A binder for this site on carbon monoxide dehydrogenase subunit G, from Pseudomonadota, faces mixed chemistry. Aspartates and glutamates, which are costly to strip of water, lie among prolines, alanines and a few larger nonpolar side chains. The binder has to cover this surface while leaving its charges either solvated or paired.

The target sequence: MQLSEDHILPAPRDDVWAALHDPDVLRDCIPGCTELVAEGDDTLHASVTTKIGPVKATFKGTVSFSEERPPESFVLGGEGKGGVAGFAKGQAHIFLDEHPAGTLLRYEVEVKLGGKLAQLGSRLIASTSRKLSAQFFESFAARFQQQDR

The starting binder, a nanobody: QVQLVESGGGLVQAGGSLRLSCAASGRTSIIYSMGWFRQAQGKEREFVATIRRSDGSTYYTNSVKGRFTISRDDATNTVYLQMNSLKPEDTAIYYCAALLSFLPKLRTRPSGYLYWGQGTQVTVSS

The two are predicted to dock like this:
């Protein structure tokens, strides 16, 4: 499954870059994330609970950072096991460009699922992925908001 | 933007000491770690020491371990490099740098640091 989206974030590119490389920020923004801690030189240990259609799974695994070109782009790779539900494996290419309103974040992600999760069909998996992405970026963007009046 | 300004370099005899300072200004809240790098004439820029902002943990290249101490003053956003038992091999331009990433693999790589000072010369004579 592939997903590509753009987001305008109301913050300078360096601020967005720093937030994307802060495990505390990422943990707070990832829906269902209960653990995200540094492990090794370029990885995080992650635990995420999510529901995909009728299947609820807790995925445990790793997220890795690679191809770092600060502050312009990097690659996230990830894999996790969800017990009896199966496994997930993915890669995301992330690009940051300056924008008059802040930062244009573009990403291209590819995800592969196995086990019972693979039986759910591409339409349900794509819609769930878009929902999780929307939830992440809503939380992420909120971190850069000014005081409301 | 973040600006870094080094000071404290100079000429010192072997066995002597120097203390380098790096004052950070601007949007310093985005800095994850501050580090020192050095570049001897004709050589690549190399890692010396780094200090994490959140907990003050430190990491040193082996050749300076036990001789150099990195520290910081949170109130002034200033990082220090205390250099003791200096050797002629320590002669270099010393650069302060800011890392905006948690990744341990980037803390020793110049390409991982987004902001740099202009450098301060340290010369150790025999």
């Amino acid at each position: 499954m592939q997903l590509s989206e753009d987001h305008i974030l109301p913050a300078p590119r360096d601020d967005v870059w720093a937030a994307l490389h802060d495990p505390d920020v990422l943990r707070d923004c990832i829906p269902g994330c209960t653990e995200l801690v540094a492990e090794g030189d370029d990885t995080l240990h992650a635990s995420v609970t999510t529901k995909i259609g009728p299947v609820k799974a807790t995925f445990k695994g790793t997220v890795s950072f690679s191809e770092e070109r600060p502050p312009e782009s990097f690659v996230l790779g990830g894999e996790g096991k969800g017990g009896v539900a199966g496994f997930a494996k993915g890669q995301a290419h992330i690009f940051l460009d300056e924008h008059p309103a802040g930062t244009l974040l573009r990403y291209e992600v590819e995800v592969k699922l196995g086990g019972k999760l693979a039986q759910l069909g591409s339409r349900l998996i794509a819609s769930t992925s878009r929902k999780l992405s929307a939830q992440f970026f809503e939380s992420f963007a909120a971190r850069f908001q000014q005081q409301d009046r | 933007q973040v600006q870094l300004v080094e000071s404290g370099g100079g000429l010192v005899q072997a066995g002597g000491s120097l203390r380098l300072s790096c004052a950070a200004s601007g949007r310093t809240s985005i800095i994850y770690s501050m580090g020192w790098f050095r570049q001897a004439q004709g050589k690549e820029r190399e890692f010396v020491a780094t200090i994490r902002r959140s907990d003050g943990s430190t990491y040193y290249t082996n050749s300076v371990k036990g001789r150099f101490t990195i520290s910081r003053d949170d109130a002034t956003n200033t990082v220090y490099l205390q250099m003791n038992s200096l050797k002629p091999e320590d002669t270099a331009i010393y650069y302060c740098a800011a890392l905006l990433s948690f990744l341990p693999k980037l803390r020793t790589r110049p390409s991982g640091y987004l902001y740099w000072g202009q450098g301060t010369q340290v010369t150790v004579s025999s």

Residues are numbered sequentially along each chain, without an antibody numbering scheme. Nothing here is measured in a lab: every structure and every effect is a computed prediction.

At the start, the binder's CDR1 meets the helix around target D15, while CDR3 spreads across target D14, H21, D41, F65 and their neighbors. Each variant is made from the baseline, the best design so far, and its changes are carried forward only if it improves on that design.

The likely effect of S101K is that binding gets much weaker. In the baseline, this CDR3 serine rests against target H21; with lysine, the binder cannot be placed reliably. A long, charged side chain may not fit here, however acidic the wider surface is.

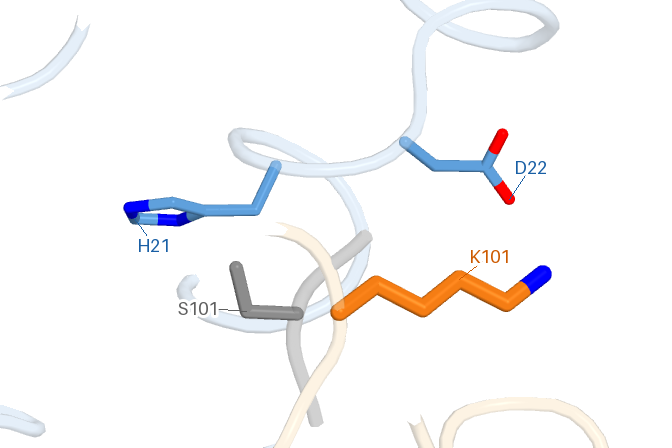
S101K beside target H21 and D22, with the old side chain gray, the new one orange and target residues blue. Dashes in these pictures mark polar contacts in a single prediction; the text goes by what most predictions agree on, which may be fewer bonds.

The predicted interaction between the target and the T108S, L114V variant benefits, making it the baseline. Both changes lie in CDR3. Position 108 has no lasting contact before or after. L114 lies against target D14, P70 and P71, whereas the shorter valine only grazes the first two. Reduced contact does not explain the gain, and neither change can be credited alone.

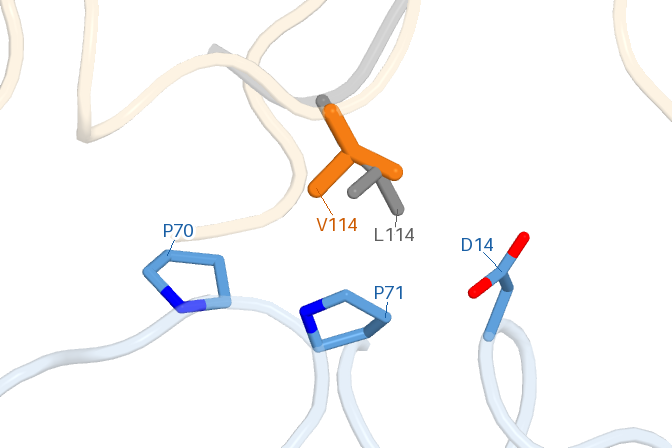
L114V with target D14, P70 and P71.

The sequence containing P104L is predicted to bind the target more tightly, and becomes the baseline. Both residues touch target D41, but leucine adds a hydrogen bond between the CDR3 backbone and that of the aspartate. Replacing proline frees an amide NH and loosens the backbone, which may help the loops pair, though the side chain could matter too.

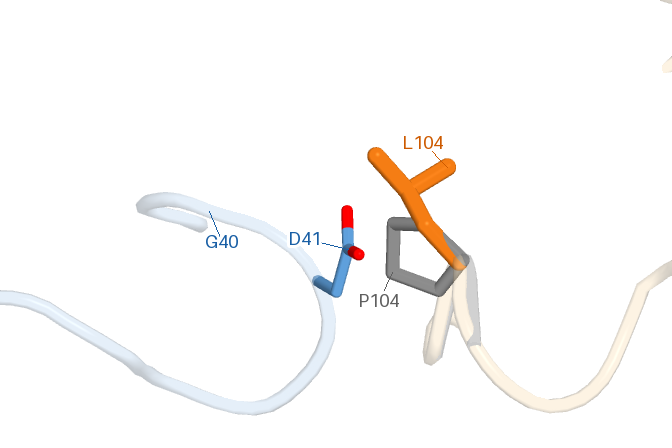
P104L beside target G40 and D41.

Bearing R27K and L100I, the binder is expected to bind much less strongly. R27 in CDR1 forms a salt bridge with target D15, and L100 in CDR3 touches target A18. The variant has no dependable bound structure. Both changes look conservative, one keeping the charge and the other the volume, and this pair cannot show which does the harm.

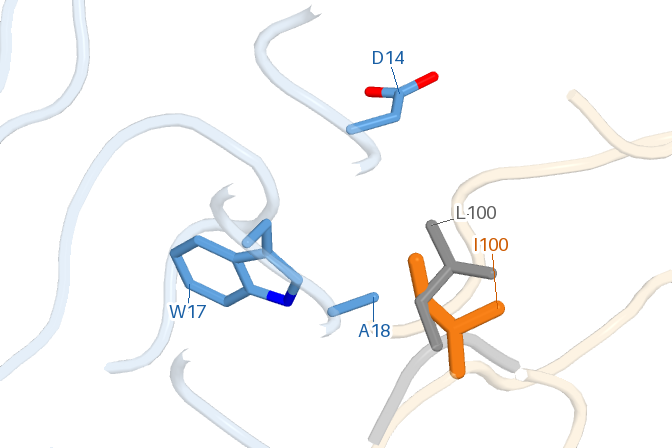
L100I near target D14, W17 and A18.

V114T is likely to make binding much weaker. Valine brushes target D14 and P70, while threonine brushes only the aspartate. The two have nearly the same shape, so trading a methyl for a hydroxyl may be unfavorable near the target's proline ring, although the contact difference is small for so large a loss.

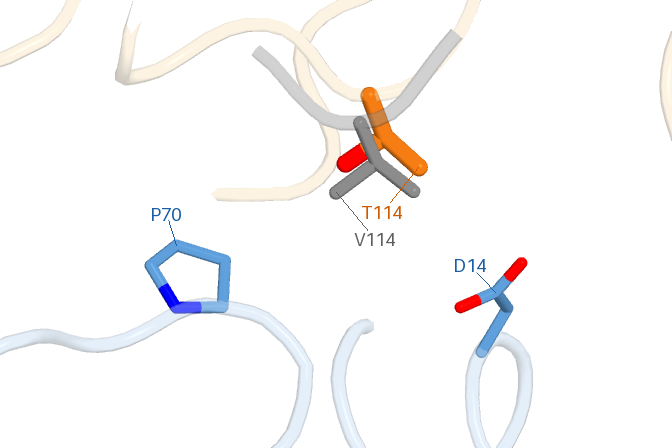
V114T with target D14 and P70.

The modelled interaction with the L104A, L106S variant suffers greatly. Alanine keeps both the backbone hydrogen bond and the contact with target D41, but serine loses the contact that L106, further along CDR3, makes with target E68. That points toward position 106 without isolating it, since both changes remove nonpolar bulk.

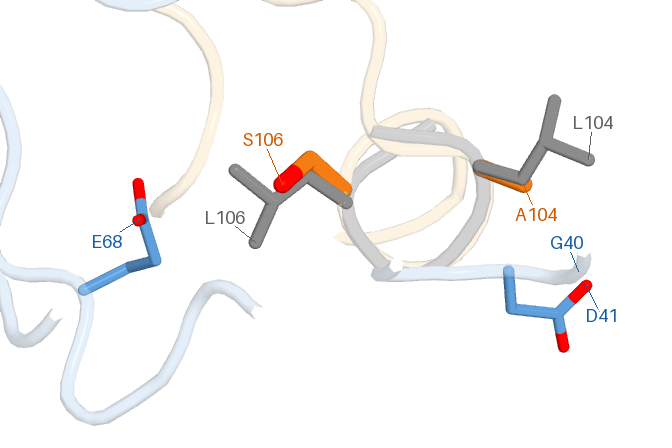
L104A and L106S with target G40, D41 and E68.

The sequence containing L103F is computed to bind more tightly, and is the new baseline. Leucine at this CDR3 position touches target H21, D42, F65 and E68. Phenylalanine gives up the glutamate but adds target P23, D41 and L44, suggesting that its broad ring fills this partly nonpolar patch better.

The surrounding interface shifts as well. Binder Y32 gains a hydrogen bond to target D22, and binder L106 reaches target P70. Meanwhile, binder L100 leaves target A18, and binder F102 stops resting against target H21 and L44. The benefit may therefore reflect a resettling of the loops as well as the ring itself.

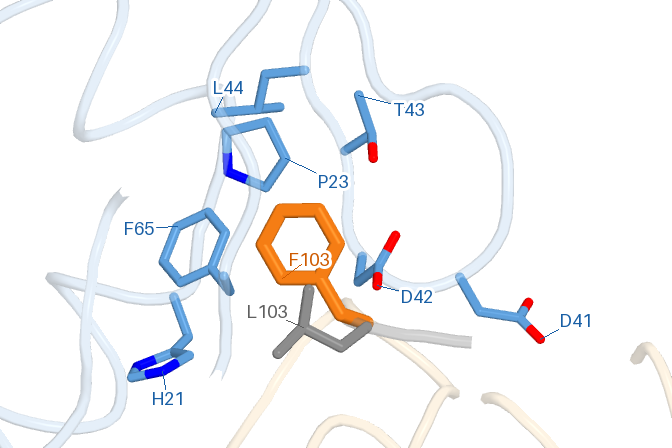
L103F among target H21, P23, D41, D42, L44 and F65.

Bearing S111N, the binder is predicted to bind with about the same strength, so S111 stays. Either residue merely skims target P70, which suggests that this CDR3 position is peripheral enough to accept another small polar side chain.

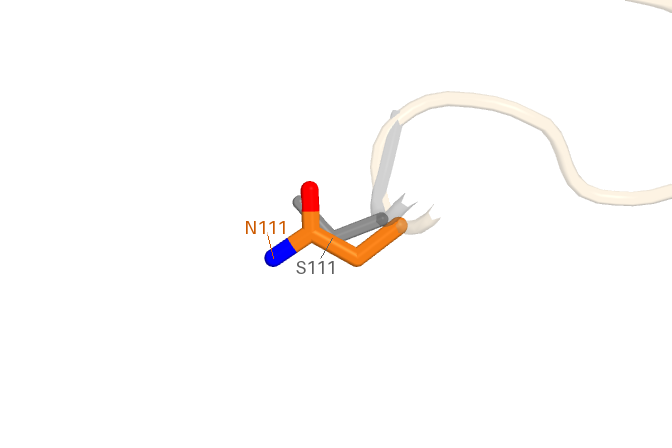
S111N, with no target residue close enough to be drawn.

The likely effect of Y115F is that binding gets neither stronger nor weaker. Tyrosine, at the end of CDR3, leans on target D14 and hydrogen bonds to it. Phenylalanine keeps only the ring contact. The bond seems to add little, perhaps because water serves the aspartate equally well. The baseline keeps Y115.

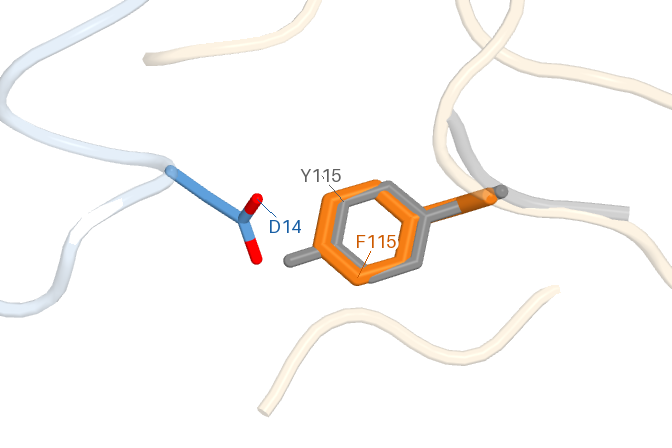
Y115F beside target D14.

The predicted interaction with the R27K variant is essentially unaffected, and R27 stays. Lysine preserves the salt bridge to target D15 but loses touch with target P12, while binder L104 picks up contact with target D41. Either positive residue appears adequate. This casts suspicion on L100I in the earlier pair, although the baseline has since changed.

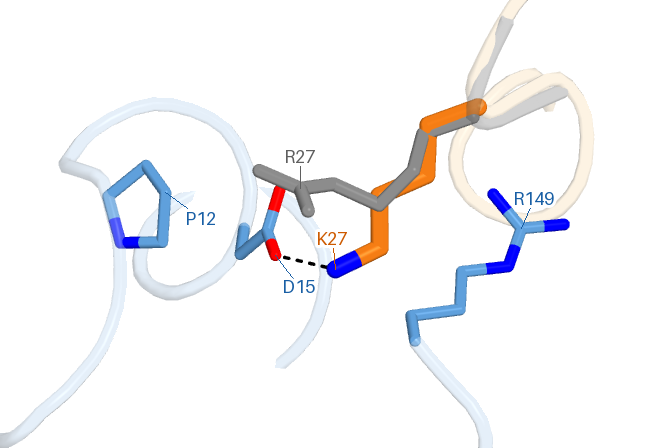
R27K with target P12, D15 and R149.

The sequence containing L100V is expected to bind far more loosely. In this baseline, leucine sits against target D14; with valine, no convincing complex emerges. Valine and isoleucine both branch right next to the backbone, so either may lack leucine's reach or distort the loop.

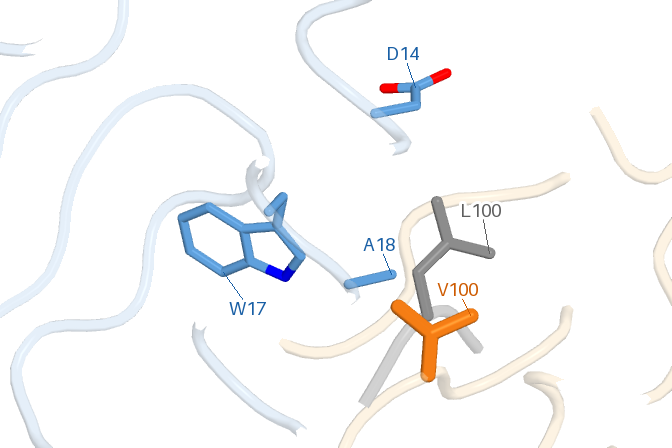
L100V near target D14, W17 and A18.

Bearing Y32V and L106Y, the binder is modelled to bind much less strongly. Y32 in CDR1 hydrogen bonds to target D22, and L106 lies along target E68 and P70. The variant's placement is uncertain. Valine cannot supply that bond, and tyrosine may crowd the leucine's space, but the two effects cannot be separated.

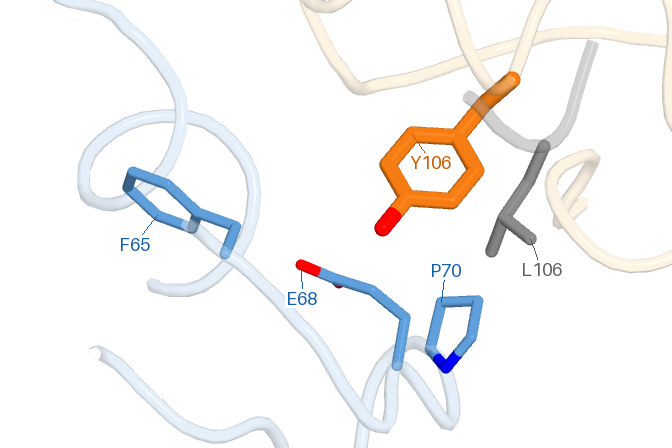
L106Y with target F65, E68 and P70.

L100Y is likely to make binding much weaker. Leucine's contact with target D14 gives way to no trustworthy arrangement. With a larger residue faring as poorly as a smaller one, position 100 appears to depend on leucine's particular shape.

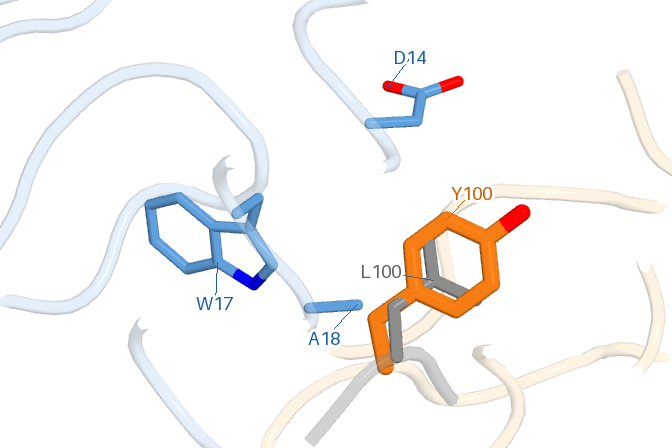
L100Y, laid onto the earlier design's pose, near target D14, W17 and A18.

The computed interaction with the S101Y, F103Y variant suffers badly. Both original residues touch target H21, and F103 also reaches the patch around target L44 and F65. The variant finds no clear seat on the target. Added bulk at either position could be responsible.

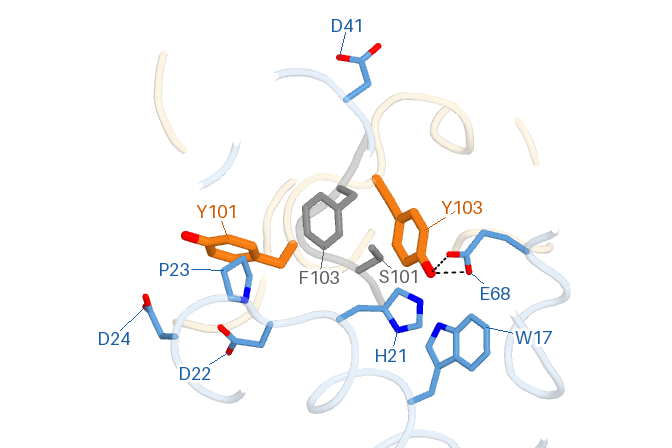
S101Y and F103Y near target W17, H21, D22, P23, D41 and E68.

The sequence containing F103Y alone is predicted to bind far more loosely. One added hydroxyl is enough to replace phenylalanine's extensive contacts with an unresolved binding mode. It may clash, or be buried without a partner. This could account for the preceding result, leaving the effect of S101Y unknown.

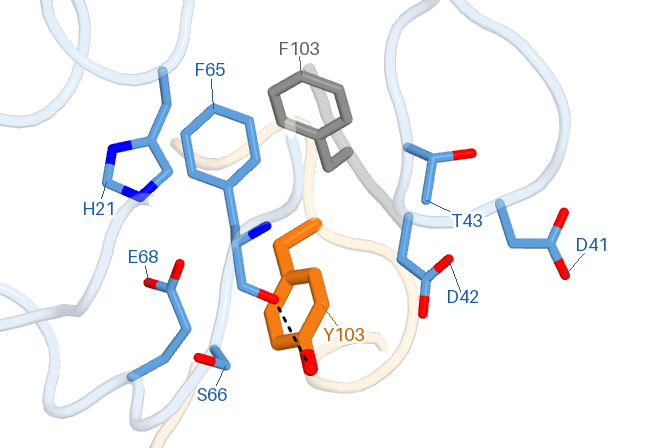
F103Y among target H21, D41, D42, F65 and E68.

Bearing F103K and L104A, the binder is expected to bind much less strongly. The complex is too uncertain to show what replaces the ring's contacts, or whether the backbone bond to target D41 survives. Lysine plausibly suits target L44 and F65 poorly despite the acids nearby, but L104A may share the blame.

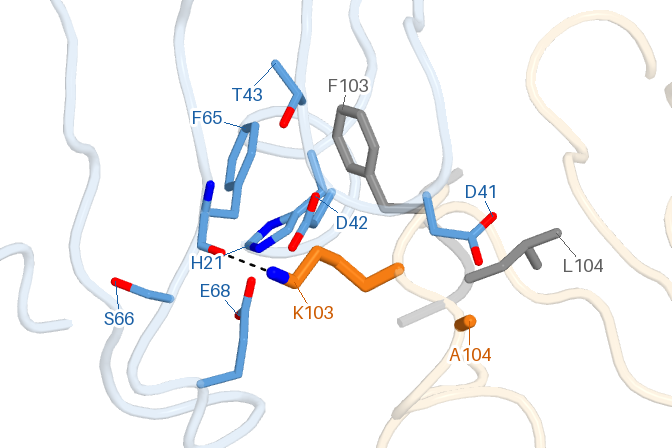
F103K and L104A near target H21, D41, D42, F65 and E68.

The likely effect of L104R is that binding gets much weaker. Arginine retains leucine's backbone hydrogen bond with target D41 and even adds contact with that residue, so the contacts do not explain the loss. The bond alone is evidently not enough, and a positive charge beside an aspartate is no guarantee of a gain.

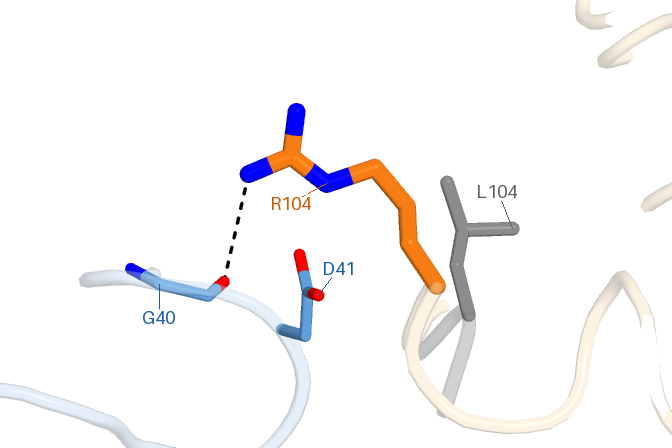
L104R beside target G40 and D41.

The best design overall carries L103F, P104L, T108S and L114V. It is predicted to bind far better than the starting nanobody, with a confidently modelled interface.

Its sequence: QVQLVESGGGLVQAGGSLRLSCAASGRTSIIYSMGWFRQAQGKEREFVATIRRSDGSTYYTNSVKGRFTISRDDATNTVYLQMNSLKPEDTAIYYCAALLSFFLKLRSRPSGYVYWGQGTQVTVSS

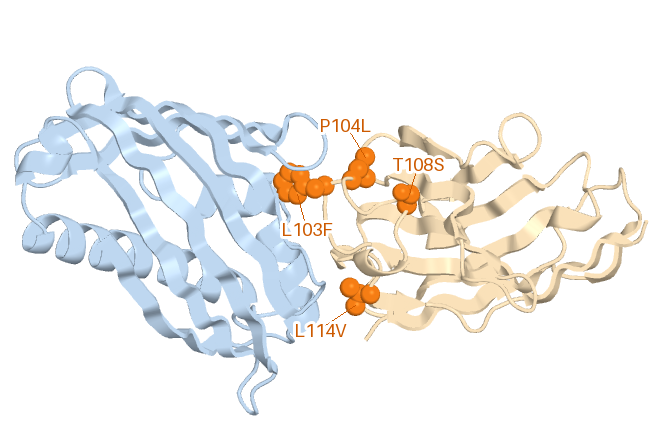
The whole final complex, with the target pale blue, the binder pale orange and the side chains that differ from the start as orange spheres.

Against this target, the predictions favor a largely nonpolar CDR3 anchored by backbone hydrogen bonds, from binder F102 to target H21 and from binder L104 and K105 to target D41. At its center they prefer phenylalanine at 103, against target P23, L44 and F65. They also favor leucine at 100 and 104, the small serine at 101 and, on evidence from paired changes only, leucine at 106. Valine at 114 suits the edge near target P70 and P71 better than threonine does.

Around this core, the binder's polar side chains meet the acids: arginine or lysine at 27 pairs with target D15, Y32 with target D22, and K105 with target D42, though the last two are never tested alone. Position 111 tolerates asparagine, and the ring at 115 can do without its hydroxyl. The predictions argue against adding positive charge at 101, 103 or 104 simply because the target is acidic, putting a hydroxyl on the side chain at 103 or 114, or altering the size or branching of L100.